# Nanobody variants against acyl carrier protein

Target, acyl carrier protein: MSENEIIERLEKIVRPYVQREDGLNDFKEETDFLKDLEINSANLVDVILDVEDEFNIEIDNTSMEGMLTVGDAKEIIQRKMGTH

Starting nanobody: QVQLVESGGGLVQAGGSLRLSCAASGFTDRLLRMGWYRQAPGKQRELVAAIHARGRIKYADFVEGRFTISRGNAKNTVYLQMNSLSVEDTAVYYCATLLASSSGRKETYWGQGTQVTVSS

Predicted starting complex, target first:
């Protein structure tokens, strides 16, 4: 699965949780879930569960703690899928 | 302490049905997901079915439409209706609940398991 496809799927997953919609106008690896999209921190775990189901992976608490940007999420997804 | 009370296991002939129940209590953290896992002797524990607090349901591929997960009215209760059972379904079935802590971490809590045995 390409990096672009991962990012496209991520956008669809996070869109229902976004409170600052103009942050989606330039959805890119540097986009920060809390700062740029203003996703409620209490709902970040729900985003994680949706990602796990979409990509059929498990994201542990350590990985969640390091998941601040779209790029972080992409790298975690690639690692958990074993992109080989 | 988080408590998971499982029931409904037992011995059934191939082609038969069983209904498992699990009730979770003893927590104030937000419930994220409840589900069923199983473990046959010598095998790793594997997901059977899960239902998210928001209603999304996931089944393992081997379920092949034979099992149905549902929530009770209390939402801290989950059921697994298992139909068309075969000997390959013989395992200990574990209820699991996933809770979100106030710090944003997620933790899984397990029941003690209920034996399902399918005879040919």
């Amino acid at each position: 699965m390409s990096e672009n496809e991962i990012i496209e799927r991520l956008e669809k997953i996070v869109r229902p949780y976004v409170q600052r919609e103009d942050g989606l106008n330039d959805f890119k690896e540097e986009t920060d879930f809390l700062k740029d999209l203003e996703i409620n921190s209490a709902n970040l775990v729900d985003v994680i569960l949706d990602v796990e189901d979409e990509f059929n992976i498990e994201i542990d608490n350590t990985s969640m703690e390091g998941m601040l940007t779209v790029g972080d999420a992409k790298e975690i997804i690639q690692r958990k899928m074993g992109t080989h | 302490q988080v408590q998971l009370v499982e029931s409904g296991g037992g011995l059934v002939q191939a082609g038969g049905s069983l209904r498992l129940s699990c009730a979770a209590s003893g927590f104030t953290d937000r419930l994220l997901r409840m589900g069923w896992y199983r473990q046959a002797p010598g095998k790793q524990r594997e997901l059977v079915a899960a239902i998210h607090a928001r209603g999304r349901i996931k089944y393992a591929d081997f379920v092949e439409g034979r099992f149905t997960i549902s929530r009770g009215n209390a939402k801290n209760t989950v059921y697994l209706q298992m139909n068309s059972l075969s000997v390959e379904d013989t395992a200990v079935y574990y209820c699991a609940t996933l809770l979100a802590s106030s710090s944003g971490r997620k933790e899984t809590y397990w029941g003690q398991g209920t034996q399902v045995t399918v005879s040919s």

All structures here, numbered sequentially along each chain, and all verdicts on whether a swap strengthens, weakens or preserves binding are computed rather than measured.

## Step 1: K106L

Flag on K106L: possible large loss of predicted affinity. In the starting binder, K106 of CDR3 forms a salt bridge with target E52, hydrogen-bonds to the backbone of target I59 and rests against target M64, while its own backbone bonds to target N61. The variant cannot be placed reliably on the target. Leucine keeps a nonpolar stem but lacks the charged tip, which probably matters here. K106 stays.

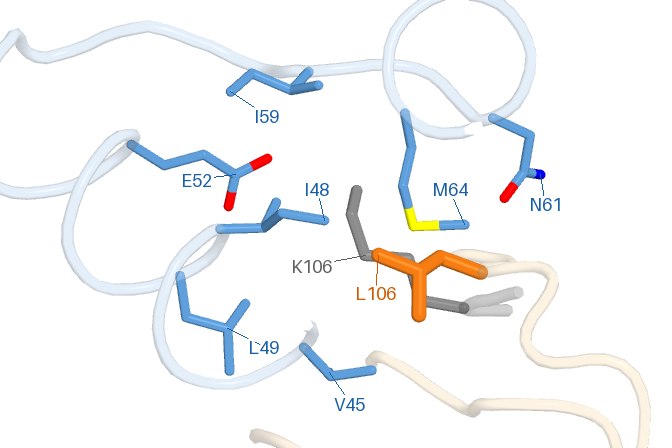
K106L near target E52, I59, N61 and M64, with the old side chain in gray, the new one in orange and target residues in blue. Throughout, dashed lines are the polar contacts of just the one model drawn; the text goes by what most predictions agree on, which may be fewer bonds.

## Step 2: R33L+R56K

Swapped into the running best, R33L+R56K is predicted to impair binding severely. Binder R33 in CDR1 pairs with target E52, and binder R56 in CDR2 lies against target D53 in a salt bridge. Leucine removes the charge at 33, while lysine keeps it at 56 with a smaller head. No dependable complex emerges, and the blame cannot be divided between the swaps. Both are dropped.

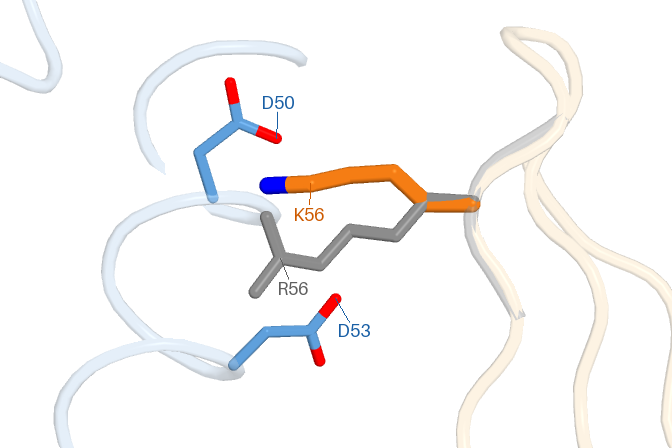
R56K beside target D50 and D53, with the variant laid onto the earlier design's pose.

## Step 3: R54V+K58Q

Under R54V+K58Q, predicted affinity goes down sharply. In the binder's CDR2, R54 makes a salt bridge with target D46, and K58 hydrogen-bonds to target N56. The variant has no trustworthy binding position. Removing two positive charges opposite an acidic surface is a plausible cause, though neither swap is tested alone. The start remains the running best.

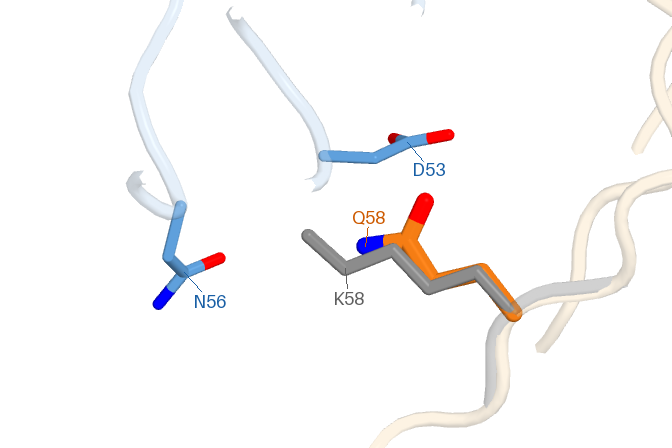
K58Q beside target D53 and N56, with the variant superimposed on the earlier design's pose.

## Step 4: G104R+R105S

G104R+R105S is likely an improvement in predicted binding. In the binder's CDR3, G104 only grazes target M64, whereas arginine hydrogen-bonds to the backbone of target M64 and E65. Serine at binder 105 still touches target N61 but gives up the salt bridge to target E65. Elsewhere, salt bridges form from binder R56 to target D50 and from binder K58 to target D53.

Arginine's long reach and hydrogen-bond donors suit exposed backbone oxygens, but this step does not separate the two swaps. Both enter the running best.

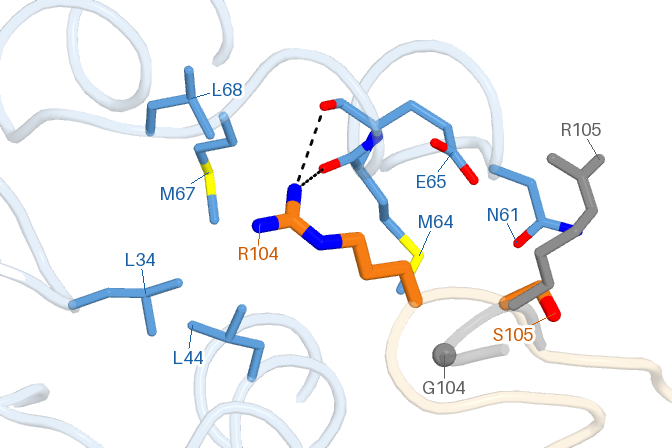
G104R+R105S with nearby target residues, including N61, M64 and E65.

## Step 5: L98M+R104E

For the L98M+R104E variant, the computed strength of binding shrinks greatly. Binder L98 in CDR3 sits against target L49, and binder R104 bonds to the backbone of target M64 and E65. The model finds no convincing arrangement for the variant. Glutamate cannot donate those hydrogen bonds and may be repelled by target E65, and the more flexible methionine may also cost something. Neither swap is kept.

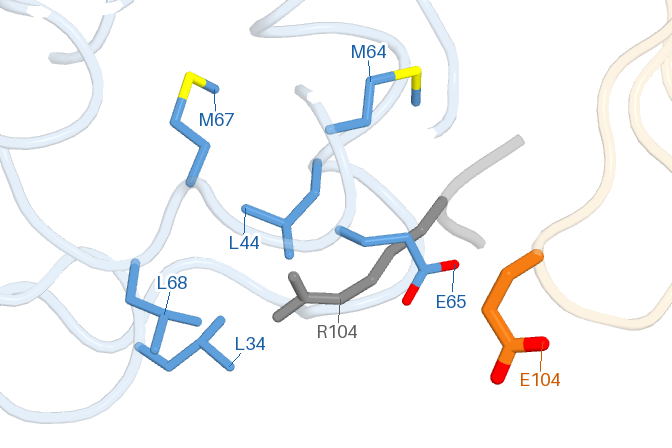
R104E near target M64 and E65, with the variant laid onto the earlier design's pose.

## Step 6: R30H

Flag on R30H: possible loss of predicted affinity. Binder R30 in CDR1 reaches both the backbone of target A42 and the charged group of target D46. Histidine, shorter and mostly neutral, manages only a hydrogen bond to D46, which probably explains the decline. Binder A100 comes into contact with target V45, while binder K58 loses its salt bridge to target D53. R30 stays.

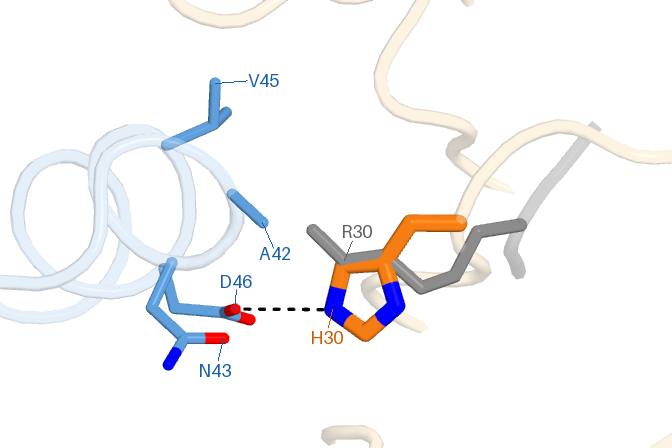
R30H among target A42, N43, V45 and D46.

## Step 7: R30A+S105A

Swapped into the running best, R30A+S105A is expected to impair binding heavily. Alanine at binder 30 cannot reproduce arginine's bonds to target A42 and D46, and at binder 105 it removes a hydroxyl beside target N61. The variant's placement is too uncertain to read contacts from. Step 6 makes position 30 the likelier cause, without clearing S105A. The running best is unchanged.

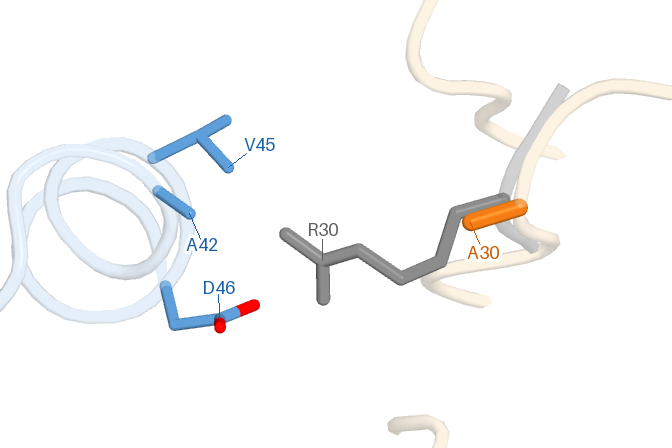
R30A near target A42, V45 and D46, with the variant overlaid on the earlier design's pose.

## Step 8: A100L+S105R

By the prediction, A100L+S105R is likely an improvement. Binder A100 in CDR3 has no consistent partner, but leucine extends to the nonpolar side chain of target V45. Arginine at binder 105 keeps the contact with target N61 and restores the salt bridge to target E65.

Target E52 changes partners, losing its salt bridge with binder K106 and regaining one with binder R33. A hydrogen bond from binder R54 to target Y17 and the salt bridge from binder K58 to target D53 also disappear. The added packing and charge pairing appear to outweigh these losses, and both swaps are carried forward.

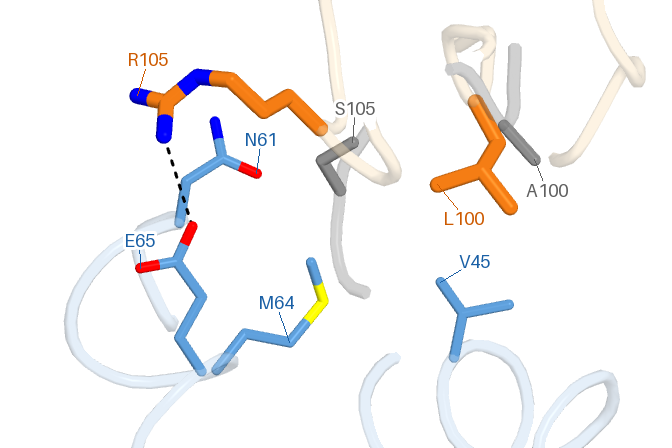
A100L+S105R with target V45, N61, M64 and E65.

## Step 9: L100S

For the L100S variant, the modelled strength of binding shrinks. The small, polar serine only brushes target V45, where leucine packs against it. Binder R54 regains its hydrogen bond to target Y17, binder K106 regains its salt bridge to target E52, and binder R104 meets target E65, yet these do not compensate. This single swap suggests that nonpolar bulk at 100 contributes in its own right. L100 stays.

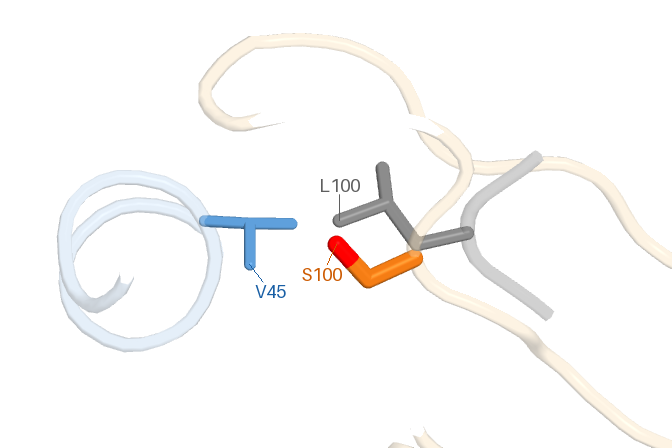
L100S next to target V45.

## Step 10: K58E

Flag on K58E: possible large drop in computed affinity. In the running best, binder K58 leans on target D53 and hydrogen-bonds to its backbone. Glutamate holds no lasting contact, plausibly because the two acids repel, and the binder shifts. Binder L32 leaves target V45 and L49, and binder R30 loses its bond to target A42. New contacts from binder R30 to target L49 and binder R54 to target D53 do not rescue it. K58 stays.

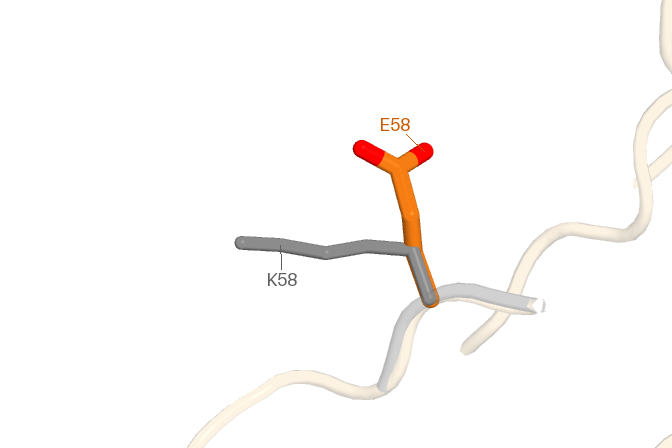
K58E, with the old binder laid onto the new pose and no target residue close enough to draw.

## Step 11: L98D+R105D

Swapped into the running best, L98D+R105D strongly impairs predicted binding. One aspartate replaces the binder leucine that covers target L49, and the other replaces the arginine paired with target E65. No reliable docking results. A charge against a nonpolar patch and an acid facing an acid are both credible penalties, but their shares are unknown. Both swaps are discarded.

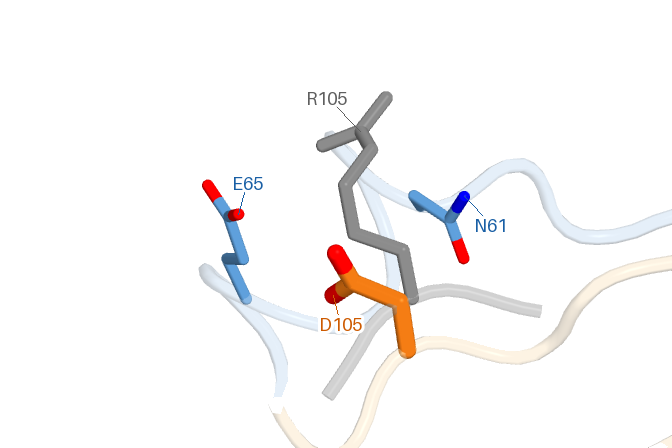
R105D with target N61 and E65.

## Step 12: L32K+L100D

Under L32K+L100D, modelled affinity goes down steeply. Binder L32 in CDR1 covers target V45 and L49, and binder L100 also meets V45. The variant adopts a different pose, in which K32 forms a salt bridge with target D50 and D100 has no stable partner. The new ion pair seems a poor substitute for the nonpolar packing. Both leucines stay.

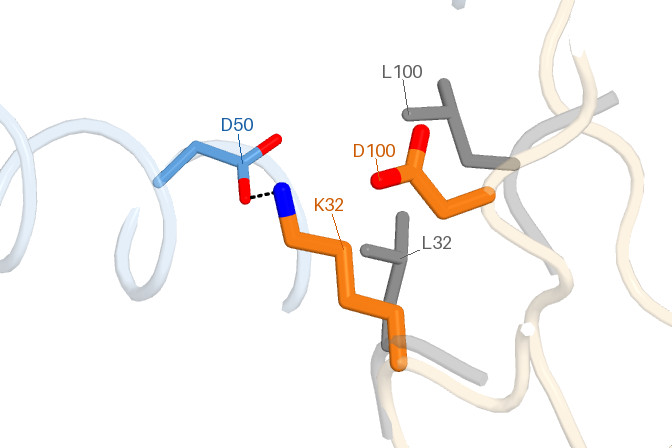
L32K+L100D with target D50, the old binder laid onto the new pose.

## Step 13: K106H

K106H is likely a major setback for predicted binding. Binder K106 now lies along target V45, L49 and M64 and keeps its hydrogen bonds to target I59 and N61. With histidine, the model cannot settle on a complex. Together with step 1, this suggests that the site needs both a slender, flexible stem and a charged, hydrogen-bonding tip. K106 is retained.

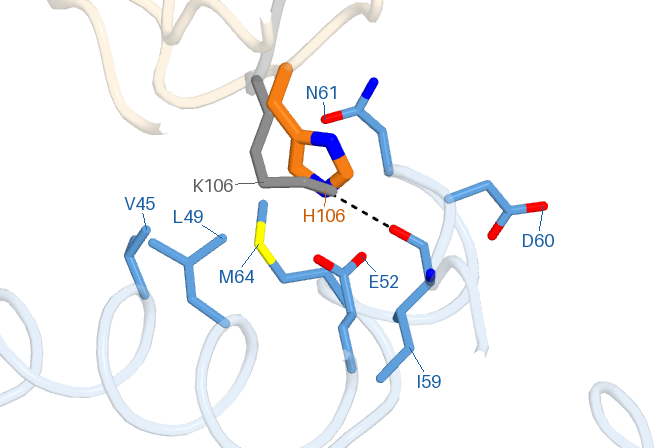
K106H among target V45, L49, E52, I59, N61 and M64.

## Step 14: L98W+R105N

For the L98W+R105N variant, the expected strength of binding shrinks drastically. Tryptophan may be too bulky where binder L98 meets target L49, and neutral asparagine cannot replace the salt bridge from binder R105 to target E65. With no credible geometry for the variant, either explanation remains open. Neither swap is carried forward.

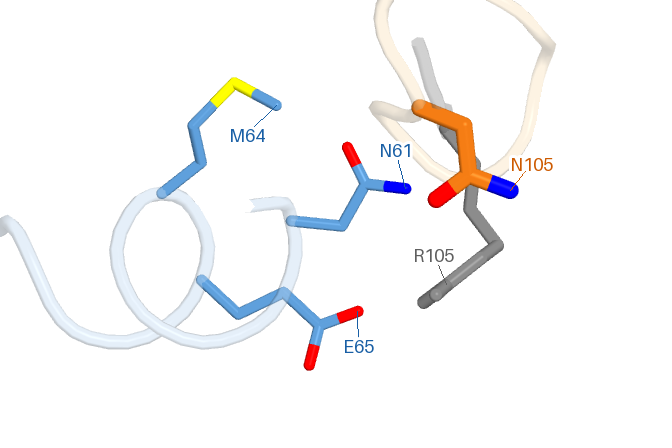
R105N near target N61, M64 and E65.

## Step 15: R104T

Flag on R104T: possible large loss of modelled affinity. In the running best, binder R104 only skims target N61 and M64, and threonine touches these and target E65 just as lightly. Binder K106 trades its packing against target V45 for a salt bridge with target E52, and binder R54 gains a hydrogen bond to target Y17.

The contacts do not explain so large a fall. Longer-range attraction between arginine and the acidic target may contribute. R104 stays.

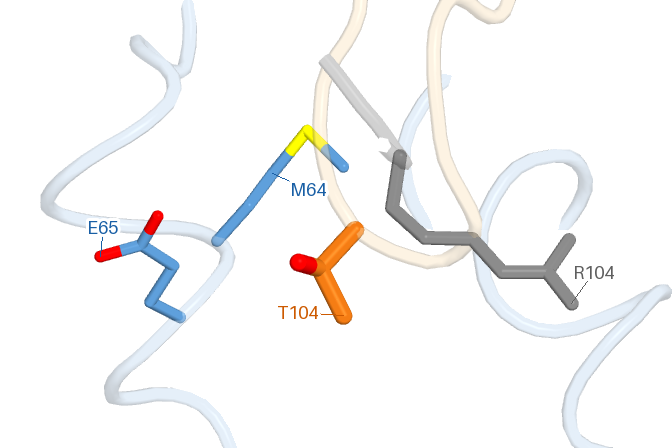
R104T beside target M64 and E65.

## Step 16: R33Y

Swapped into the running best, R33Y is computed to impair binding badly. Binder R33 supplies the salt bridge to target E52, which a neutral, rigid tyrosine ring cannot form. The variant yields no well-defined complex. A need for positive charge here would also fit step 2, which includes leucine at this position. R33 stays.

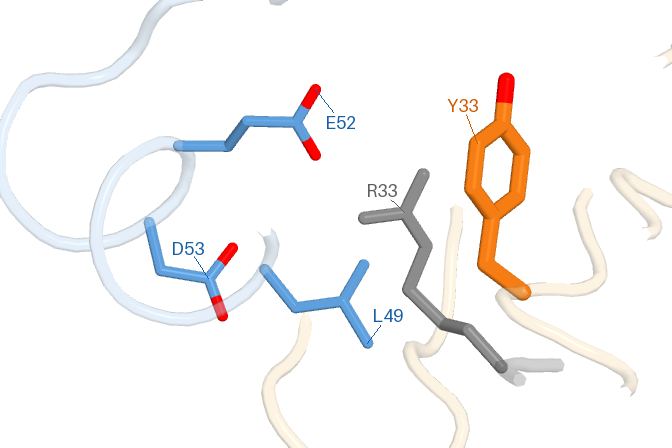
R33Y with target L49, E52 and D53.

## Step 17: R54T

Under R54T, predicted affinity goes up. Binder R54 lies against target Y17 and D46 and forms a salt bridge with D46, while threonine keeps only the packing against D46. The contacts do not account for the gain, though a compact polar side chain may be easier to accommodate. Losing this arginine is therefore not enough to explain step 3, where valine, K58Q or their combination could be responsible. R54T joins the running best.

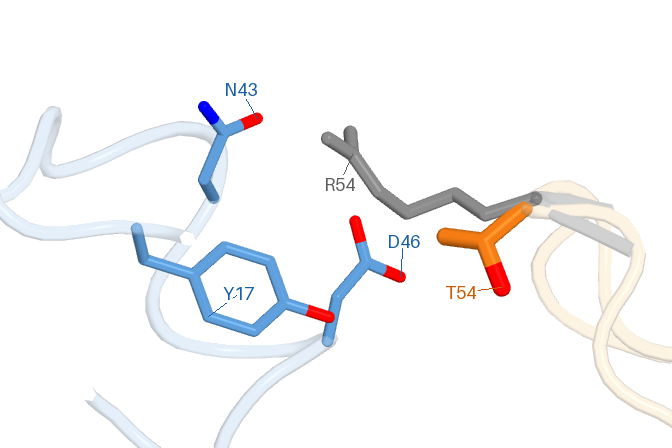
R54T near target Y17, N43 and D46.

## The overall best design

The overall best carries R54T+A100L+G104R, with position 105 back at its starting arginine. It is predicted to bind far better than the start, and its modelled interface is moderately confident. In this model, binder R104 hydrogen-bonds to the backbone of target S41, so its exact partner varies between structures.

Final nanobody: QVQLVESGGGLVQAGGSLRLSCAASGFTDRLLRMGWYRQAPGKQRELVAAIHATGRIKYADFVEGRFTISRGNAKNTVYLQMNSLSVEDTAVYYCATLLLSSSRRKETYWGQGTQVTVSS

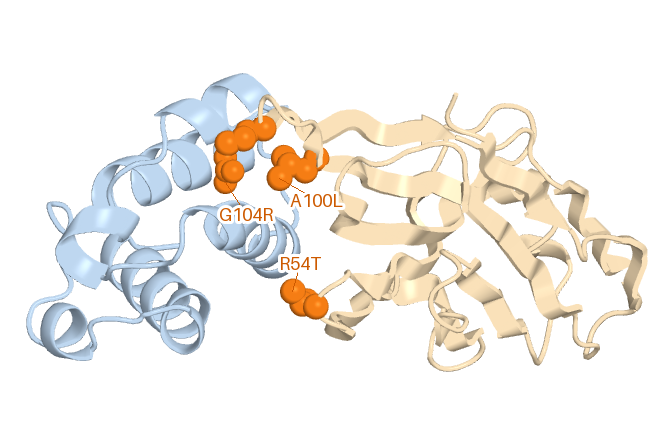
The whole final complex, with the target in pale blue, the binder in pale orange and side chains that differ from the start as orange spheres.

## What this target wants from a binder

The predictions favor a nonpolar center surrounded by positive charge. Binder leucines at 32, 98 and 100 cover target V45 and L49. The evidence is most direct at 100, since 32 and 98 change only in paired swaps. Lysine at binder 106 adds packing against target L49 and M64 and a bond to the backbone of target I59.

Around that center, the favored design sets binder R30 against target D46, R33 against target E52, R56 against target D50 and D53, K58 against target D53 and N56, and R105 against target E65. Single swaps support the choices at 30, 33 and 58, as well as arginine at 104. Not every salt bridge helps, however: at binder 54, threonine is preferred to arginine.

The predictions argue against acidic side chains on this face of the binder, polar or charged replacements for the central leucines, and rings in place of the long basic side chains at 30, 33 and 106.